# Reshaping a minibinder's interface with a GntR family regulator

The starting design is a helical, 90-residue minibinder modelled against a GntR family transcriptional regulator from Eubacteriales.

Target: MMEWNFNNETPIYLQIIDRFKMEIANGSLKPGNKVPSVRELALSAGVNPNTMQKALSELERDGYLESRRTSGRFVADMGNQADSLKNDLAHKLCSEFCEGMAKVGFTPEQSLMVYENYLKSLKKE

Starting design: DEEALEAFKARYYAVARRYYAENKEALGISEEEYNRAVAEKFAEILGYGEEWLDELLEDFSAMSPAEQEAYLRSMFSEYMRNYLLEKRMQ

Folding the sequences together gives this model.
Amino acid sequence: MMEWNFNNETPIYLQIIDRFKMEIANGSLKPGNKVPSVRELALSAGVNPNTMQKALSELERDGYLESRRTSGRFVADMGNQADSLKNDLAHKLCSEFCEGMAKVGFTPEQSLMVYENYLKSLKKE
Amino acid sequence: DEEALEAFKARYYAVARRYYAENKEALGISEEEYNRAVAEKFAEILGYGEEWLDELLEDFSAMSPAEQEAYLRSMFSEYMRNYLLEKRMQ
Repeated sequence: MMEWNFNNETPIYLQIIDRFKMEIANGSLKPGNKVPSVRELALSAGVNPNTMQKALSELERDGYLESRRTSGRFVADMGNQADSLKNDLAHKLCSEFCEGMAKVGFTPEQSLMVYENYLKSLKKE
Repeated sequence: DEEALEAFKARYYAVARRYYAENKEALGISEEEYNRAVAEKFAEILGYGEEWLDELLEDFSAMSPAEQEAYLRSMFSEYMRNYLLEKRMQ
């Protein structure tokens, strides 16, 4: 179902949370979609069920998922907040990009130019 | 259920102690700090809710001793990796 590729730089459960938020923001997981069981997700991700449960519990607490008794967990209907999630994720990516580029020695303005040139290279076939 | 919880707790801490003994150089924290961390994790497990806890205890009781060991070792490995990363981020 989902392919998982964890890095060693951040806690595994936070990477699971971020992945679910991205899948919700990009529409791959829609409101009302059923989330697989903790056991199924843990097996698929190659993580201990306890780690997966921690991530899912936090997603529920933050309003991204909801439990329906005896029916399992489902993607919550966030209403107006769905666009805010997409914008928040985009902002986080921009921040990470700028930080990474600064380590290489680029200013934010230089980083914009590098990205624009990268985009031009993608349009070249 | 109460017996299952006590058995889980006993196995949890027994495996936690062996895990530290085998990995203490790689973990790089004192036994006292480790013991606090695994106690906090145990409390976290109890806090996920009774439905999850009941399911965990049922599943764990059905495991062989070797499977129980592997389950807890993978849990401690993942928890301590996350713990050390979070400590560094502070």

The binder's second and third helices lie against a helical face of the target that presents Arg39, Asn50, Gln53 and Lys54. Its fourth helix runs past the target's Asn48 loop and along the stretch from Asn7 to Tyr13. All structures and effects described here are computational predictions, not measurements.

Each candidate makes substitutions in the baseline, the best binder so far, and is compared with it.

## 1. p.Glu44Gln and p.Leu85Phe

Binder Glu44 forms a salt bridge with target Lys54, while Leu85 rests on the target's Glu9, Thr10 and Pro11. Substituting both is expected to lower affinity, so the baseline stays.

Phe85 covers the same loop, but Gln44 only grazes the lysine. The lost charge pairing may contribute, although several contacts elsewhere also disappear.

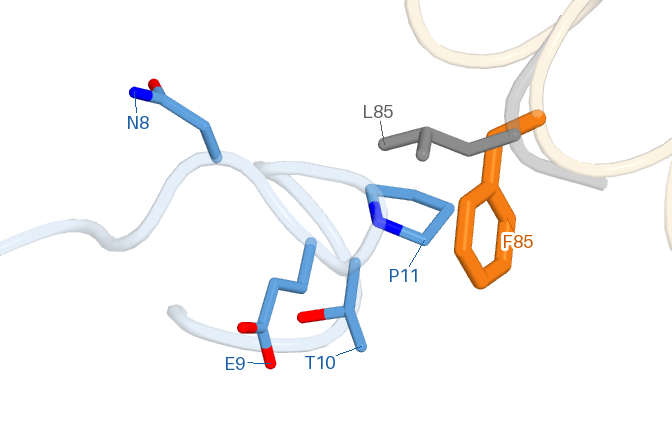
The p.Leu85Phe site, with the old side chain in gray, the new one in orange, and target Asn8, Glu9, Thr10 and Pro11 in blue. These views use one predicted model apiece and draw its polar contacts as dashes; a bond that most other predictions lack is treated as absent in the text.

## 2. p.Tyr48Phe and p.Leu85Tyr

Binder Tyr48, in helix 2, lies against target Gln53, Lys54 and Ser57; Leu85, in helix 4, covers target Glu9 to Pro11. Versus the baseline, this candidate is predicted to bind better, and both substitutions carry forward.

Both rings keep their predecessors' partners, and binder Trp52 gains contact with target Val38. Position 48 apparently needs no hydroxyl, and tyrosine may offer the loop a broader surface than leucine, but neither effect is isolated.

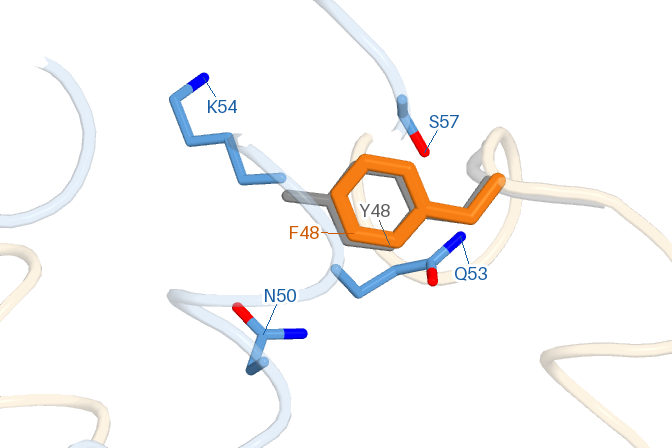
The p.Tyr48Phe site beside target Asn50, Gln53, Lys54 and Ser57.

## 3. p.Glu44Pro and p.Glu51Gln

Binder Glu44 pairs with target Lys54, whereas Glu51 in helix 3 merely brushes target Arg69. According to the prediction, this variant binds far worse than the baseline and is dropped.

It cannot be placed reliably on the target. Proline removes the salt bridge and, lacking a backbone amide hydrogen, probably disturbs helix 2.

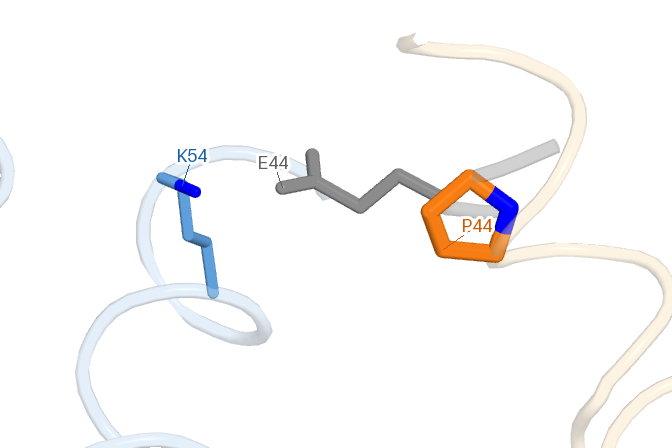
The p.Glu44Pro substitution laid onto the baseline's pose, near target Lys54.

## 4. p.Glu51Asp, p.Asp59Gln and p.Tyr71Trp

Binder Glu51 skims target Arg69, and Asp59 forms a salt bridge with target Arg39. Binder Tyr71 contacts target Asn48 and Pro49, with a backbone hydrogen bond to the former. The three substitutions are expected to weaken binding greatly and are discarded.

No dependable bound arrangement emerges. Losing a charge pair while fitting a larger ring against the loop could explain this.

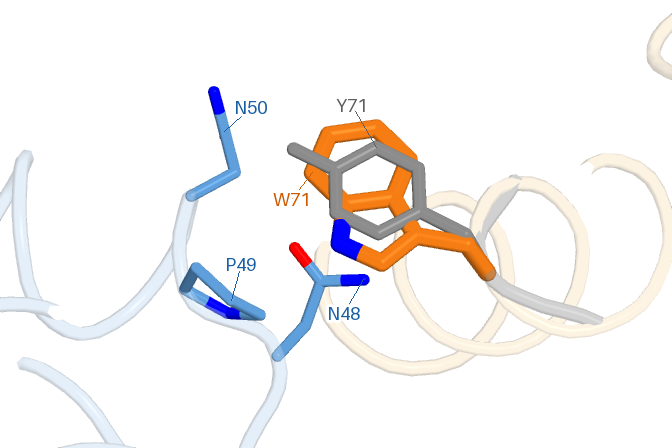
The p.Tyr71Trp substitution overlaid on the baseline's pose, with target Asn48, Pro49 and Asn50.

## 5. p.Tyr71Arg and p.Arg81Glu

Binder Tyr71 sits on target Asn48 and Pro49. Binder Arg81 hydrogen-bonds to the target backbone at Asn7 and Thr10 and touches Asn8 and Ile12. These substitutions are expected to lower affinity sharply, and neither is kept.

The binder's placement becomes uncertain. Glutamate cannot donate hydrogen bonds as arginine does, and position 71 loses its ring, so helix 4 may lose two footholds together.

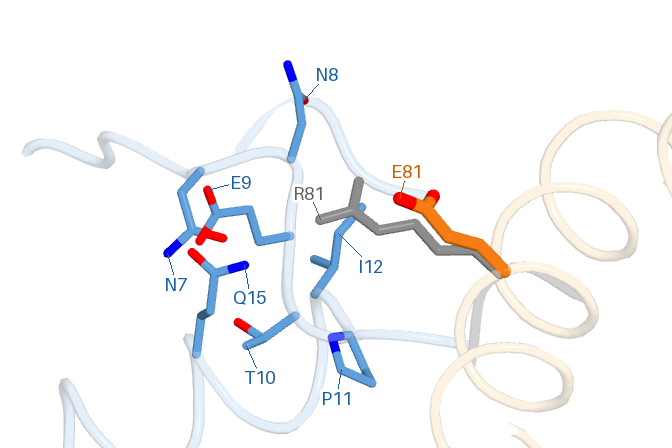
The p.Arg81Glu substitution laid onto the baseline's pose, beside target Asn7 through Ile12.

## 6. p.Ile45Val and p.Trp52Phe

Binder Ile45 touches target Asn50, and Trp52 spans target Val38, Pro49, Asn50 and Gln53. Versus the baseline, this candidate is predicted to bind about equally well and is not adopted.

Phe52 reaches the same partners, while Val45 makes no persistent contact. Binder Glu55 gains a salt bridge to target Arg39 as contacts around target Asn48 rearrange. Gains may offset losses, and tryptophan's full bulk seems dispensable.

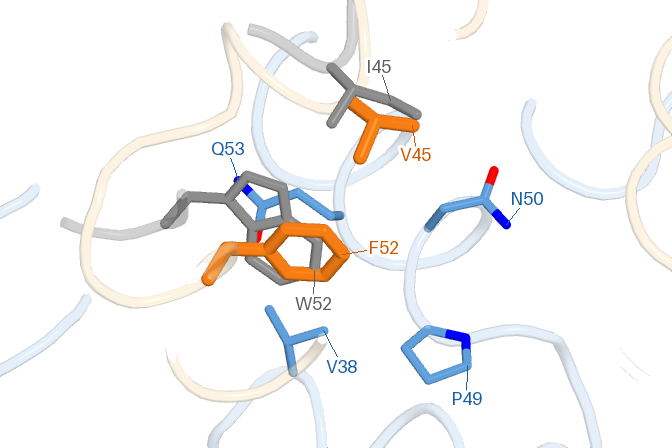
The p.Trp52Phe and p.Ile45Val sites with target Val38, Pro49, Asn50 and Gln53.

## 7. p.Glu78Pro, p.Arg81Lys and p.Tyr85Arg

Binder Glu78 nestles against target Ile12, Val47 and Asn48, hydrogen-bonding to the Asn48 backbone and Thr51. Binder Arg81 and Tyr85 hold the target loop around Thr10. According to the prediction, this variant binds far worse, leaving the baseline unchanged.

No trustworthy complex results. Proline within helix 4 is a plausible cause, since it removes hydrogen-bonding groups and strains helices, but the other substitutions may contribute.

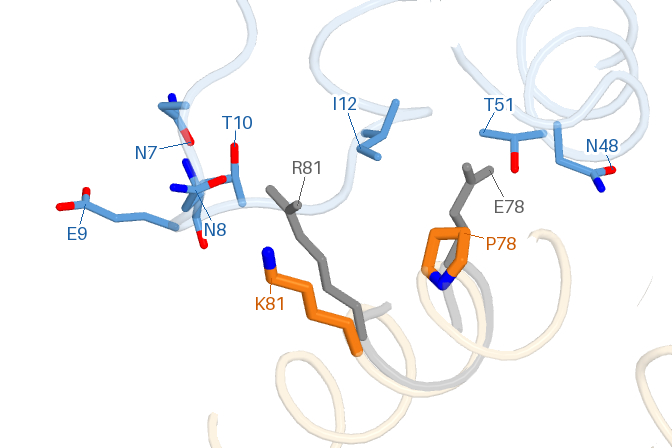
The p.Glu78Pro and p.Arg81Lys substitutions overlaid on the baseline's pose, near target Asn7, Thr10, Ile12, Asn48 and Thr51.

## 8. p.Met75Gln and p.Glu78Arg

Binder Met75 lies across target Asn48 and Asn50, a helical turn from Glu78 and its bonds to target Asn48 and Thr51. The pair is expected to weaken binding severely and is rejected.

The bound position is unresolved. Arginine probably cannot replace glutamate as a hydrogen-bond acceptor, and polar glutamine may fill methionine's space poorly.

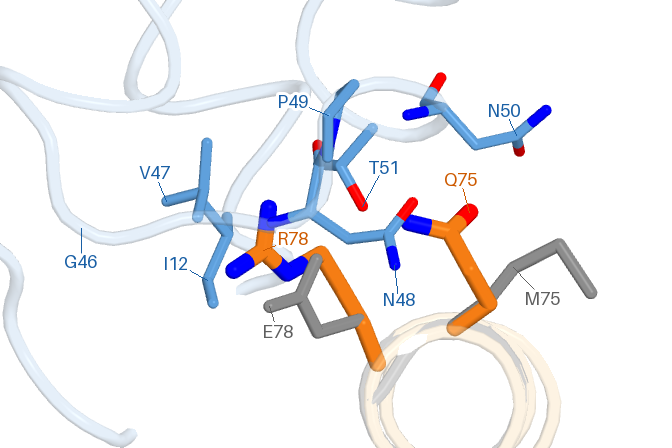
The p.Glu78Arg and p.Met75Gln substitutions laid onto the baseline's pose, with target Ile12 and Gly46 through Thr51.

## 9. p.Trp52Tyr and p.Ser74Gln

Binder Trp52 covers target Val38, Pro49, Asn50 and Gln53, while Ser74 hydrogen-bonds to target Asn48. These substitutions are expected to raise affinity, and both join the baseline.

Gln74 bonds to the backbone of target Gly46 and leans on Val47 and Asn48. Tyr52 retains only target Gln53, while binder Glu55 gains a salt bridge to target Arg39. Glutamine's longer reach may outweigh the reduced packing, though its contribution is not tested alone.

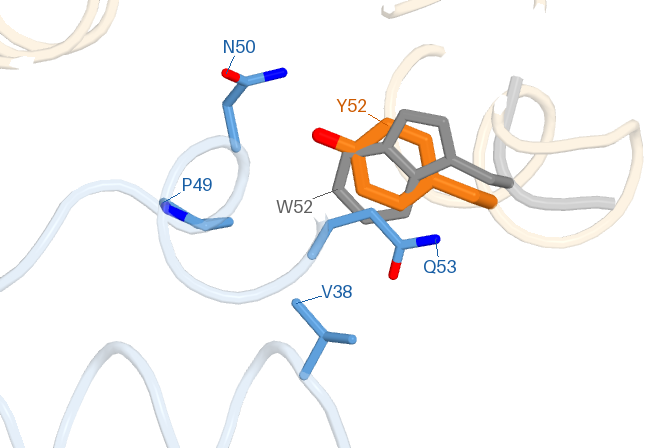
The p.Trp52Tyr site with target Val38, Pro49, Asn50 and Gln53.

## 10. p.Glu44Met and p.Asn82Ser

Binder Glu44 pairs with target Lys54, and Asn82 meets target Pro11 and Tyr13. Versus the baseline, predicted binding is about the same, so neither substitution is retained.

Met44 scarcely reaches the lysine, Ser82 keeps both partners, and binder Tyr52 gains a hydrogen bond to target Asn50. Losing the salt bridge is apparently tolerable here, perhaps because other changes compensate.

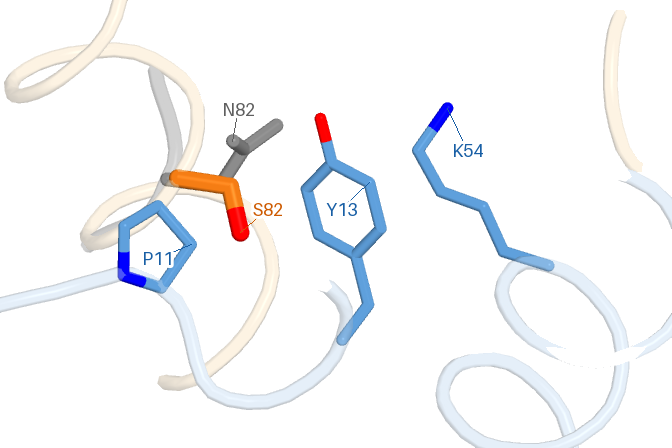
The p.Asn82Ser site with target Pro11, Tyr13 and Lys54.

## 11. p.Glu44Ile and p.Tyr52Phe

Binder Glu44 again starts paired with target Lys54, and Tyr52 rests against target Gln53. According to the prediction, this variant binds far worse than the baseline and is set aside.

Ile44 makes no lasting contact, and binder Lys41 loses its hydrogen bond to target Asn50, although Phe52 adds contact with target Pro49 and Asn50. Lost polar interactions may matter, but the contacts do not fully explain so large a drop.

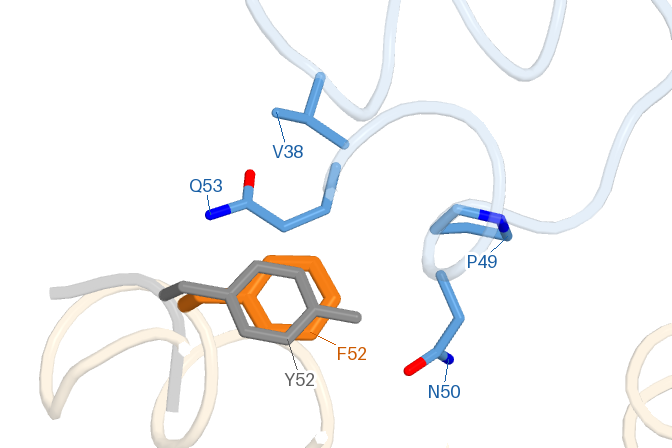
The p.Tyr52Phe site beside target Val38, Pro49, Asn50 and Gln53.

## 12. p.Glu78Gln and p.Asn82Asp

Binder Glu78 bonds to the target's Asn48 backbone and Thr51, while Asn82 touches target Pro11 and Tyr13. The pair is expected to leave binding roughly as is, and the baseline stands.

Gln78 preserves both bonds, and Asp82 adds one to the backbone of target Ile12. This suggests that a well-placed acceptor matters more than charge at position 78.

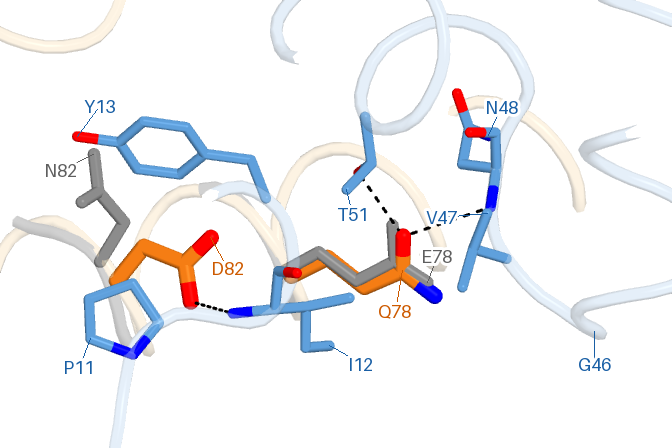
The p.Glu78Gln and p.Asn82Asp sites with target Pro11, Ile12, Tyr13, Asn48 and Thr51.

## 13. p.Phe48Glu and p.Met75Gln

Binder Phe48 lies along target Gln53, Lys54 and Ser57, and Met75 covers target Asn48 and Asn50. These substitutions are expected to lower affinity greatly and are not kept.

The prediction settles on no reliable placement. Both replace nonpolar side chains with polar ones, suggesting that even this polar target surface benefits from hydrophobic cover.

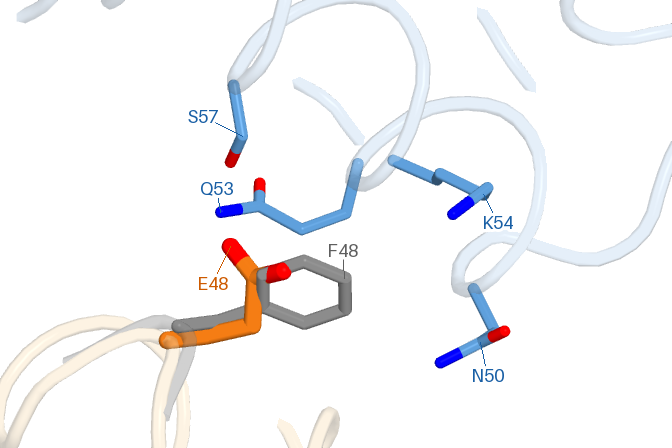
The p.Phe48Glu substitution overlaid on the baseline's pose, beside target Asn50, Gln53, Lys54 and Ser57.

## 14. p.Glu55Met, p.Arg81Gln and p.Asn82Ser

Binder Glu55 pairs with target Arg39, Arg81 bonds to the target backbone at Asn7 and Thr10, and Asn82 contacts target Pro11 and Tyr13. Versus the baseline, this candidate is predicted to bind better, and all three substitutions carry forward.

Met55 lies against target Arg39, Gln81 keeps only the Thr10 bond, and Ser82 preserves its neighbours. Binder Tyr52 gains a bond to the backbone of target Asn50. Methionine may suit the arginine's aliphatic stem, and neutral side chains cost less to bury, but the credit cannot be divided.

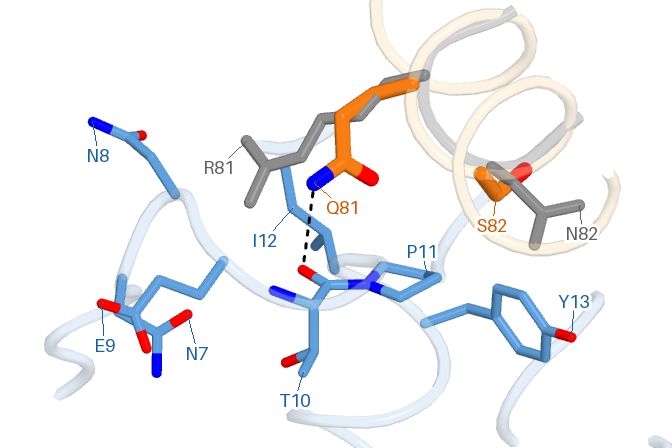
The p.Arg81Gln and p.Asn82Ser sites along target Asn7 through Tyr13.

## 15. p.Glu44Met and p.Glu78Gln

Binder Glu44 engages target Lys54, and Glu78 bonds to target Asn48 and Thr51. According to the prediction, this variant binds worse than the baseline, which is retained.

Gln78 keeps the same contacts, while Met44 hardly meets the lysine. Each substitution was tolerated earlier in different company. Removing both negative charges may weaken attraction to the region around target Lys54.

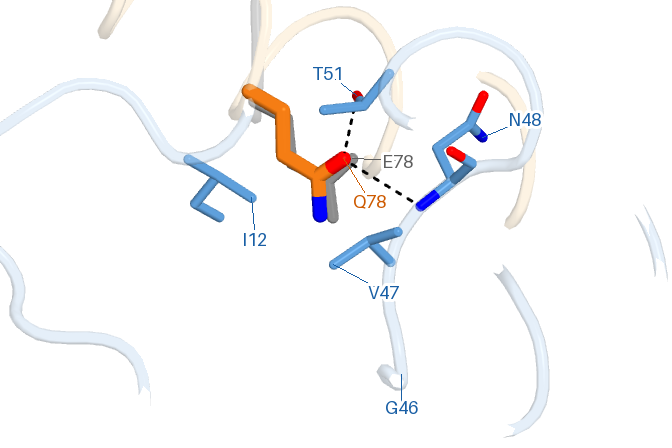
The p.Glu78Gln site with target Ile12, Gly46, Val47, Asn48 and Thr51.

## 16. p.Phe48His and p.Glu78His

Binder Phe48 covers target Gln53, Lys54 and Ser57; Glu78 touches target Ile12 and Val47 and bonds to Asn48 and Thr51. The two histidines are expected to weaken binding greatly and are discarded.

No credible bound geometry is found. Histidine is smaller and more polar than phenylalanine, and its rigid ring probably cannot reproduce glutamate's hydrogen bonds.

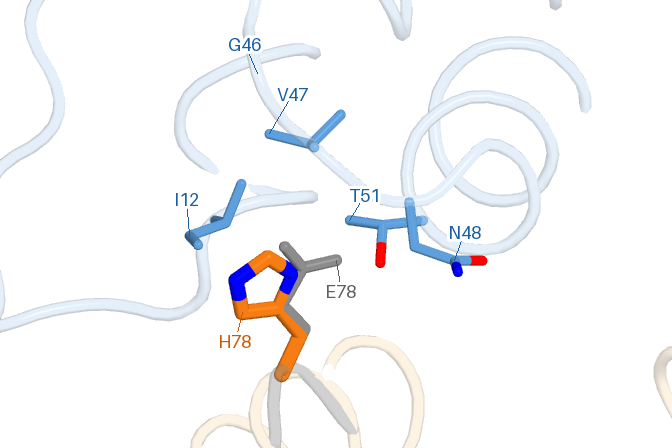
The p.Glu78His substitution laid onto the baseline's pose, near target Ile12, Val47, Asn48 and Thr51.

## What this target wants from a binder

Candidate 14 is the best overall, with a confidently modelled interface and far better predicted binding than the start. Relative to that start, it carries p.Tyr48Phe, p.Trp52Tyr, p.Glu55Met, p.Ser74Gln, p.Arg81Gln, p.Asn82Ser and p.Leu85Tyr.

Final design: DEEALEAFKARYYAVARRYYAENKEALGISEEEYNRAVAEKFAEILGFGEEYLDMLLEDFSAMSPAEQEAYLRQMFSEYMQSYLYEKRMQ

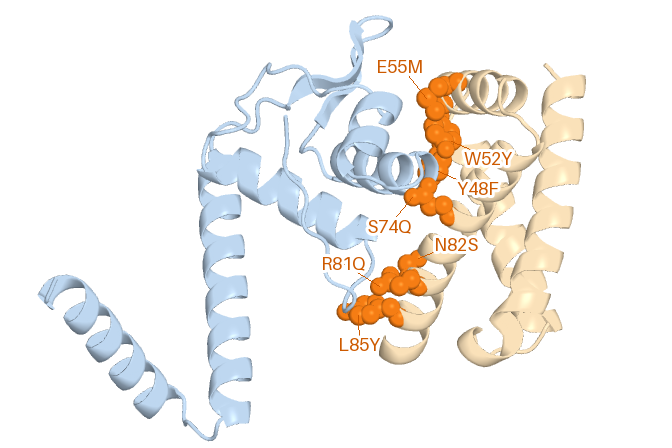
The final complex, with the target pale blue, the binder pale orange, and side chains that differ from the start as orange spheres.

Along binder helix 4, the predictions favor polar side chains that reach the target's loop backbone: Gln74 to Gly46, Glu78 to Asn48, and Gln81 to Thr10. Binder Tyr71, Met75 and Tyr85 supply packing around them, while a small polar residue at 82 meets target Pro11 and Tyr13.

Against the target's helical face, they favor binder Phe48, an aromatic residue at 52, and Met55 with Asp59 at target Arg39. Keeping binder Glu44 opposite target Lys54 is safer, though not always essential. Binder Lys41 and Glu86 bond to target Asn50 and Tyr13 respectively, but were never varied.

The predictions disfavor candidates with proline in the contacting helices, arginine or histidine at 78, polar replacements at 48 or 75, or tryptophan or arginine at 71. Because every candidate combines substitutions, these preferences are inferences that may shift with the surrounding sequence.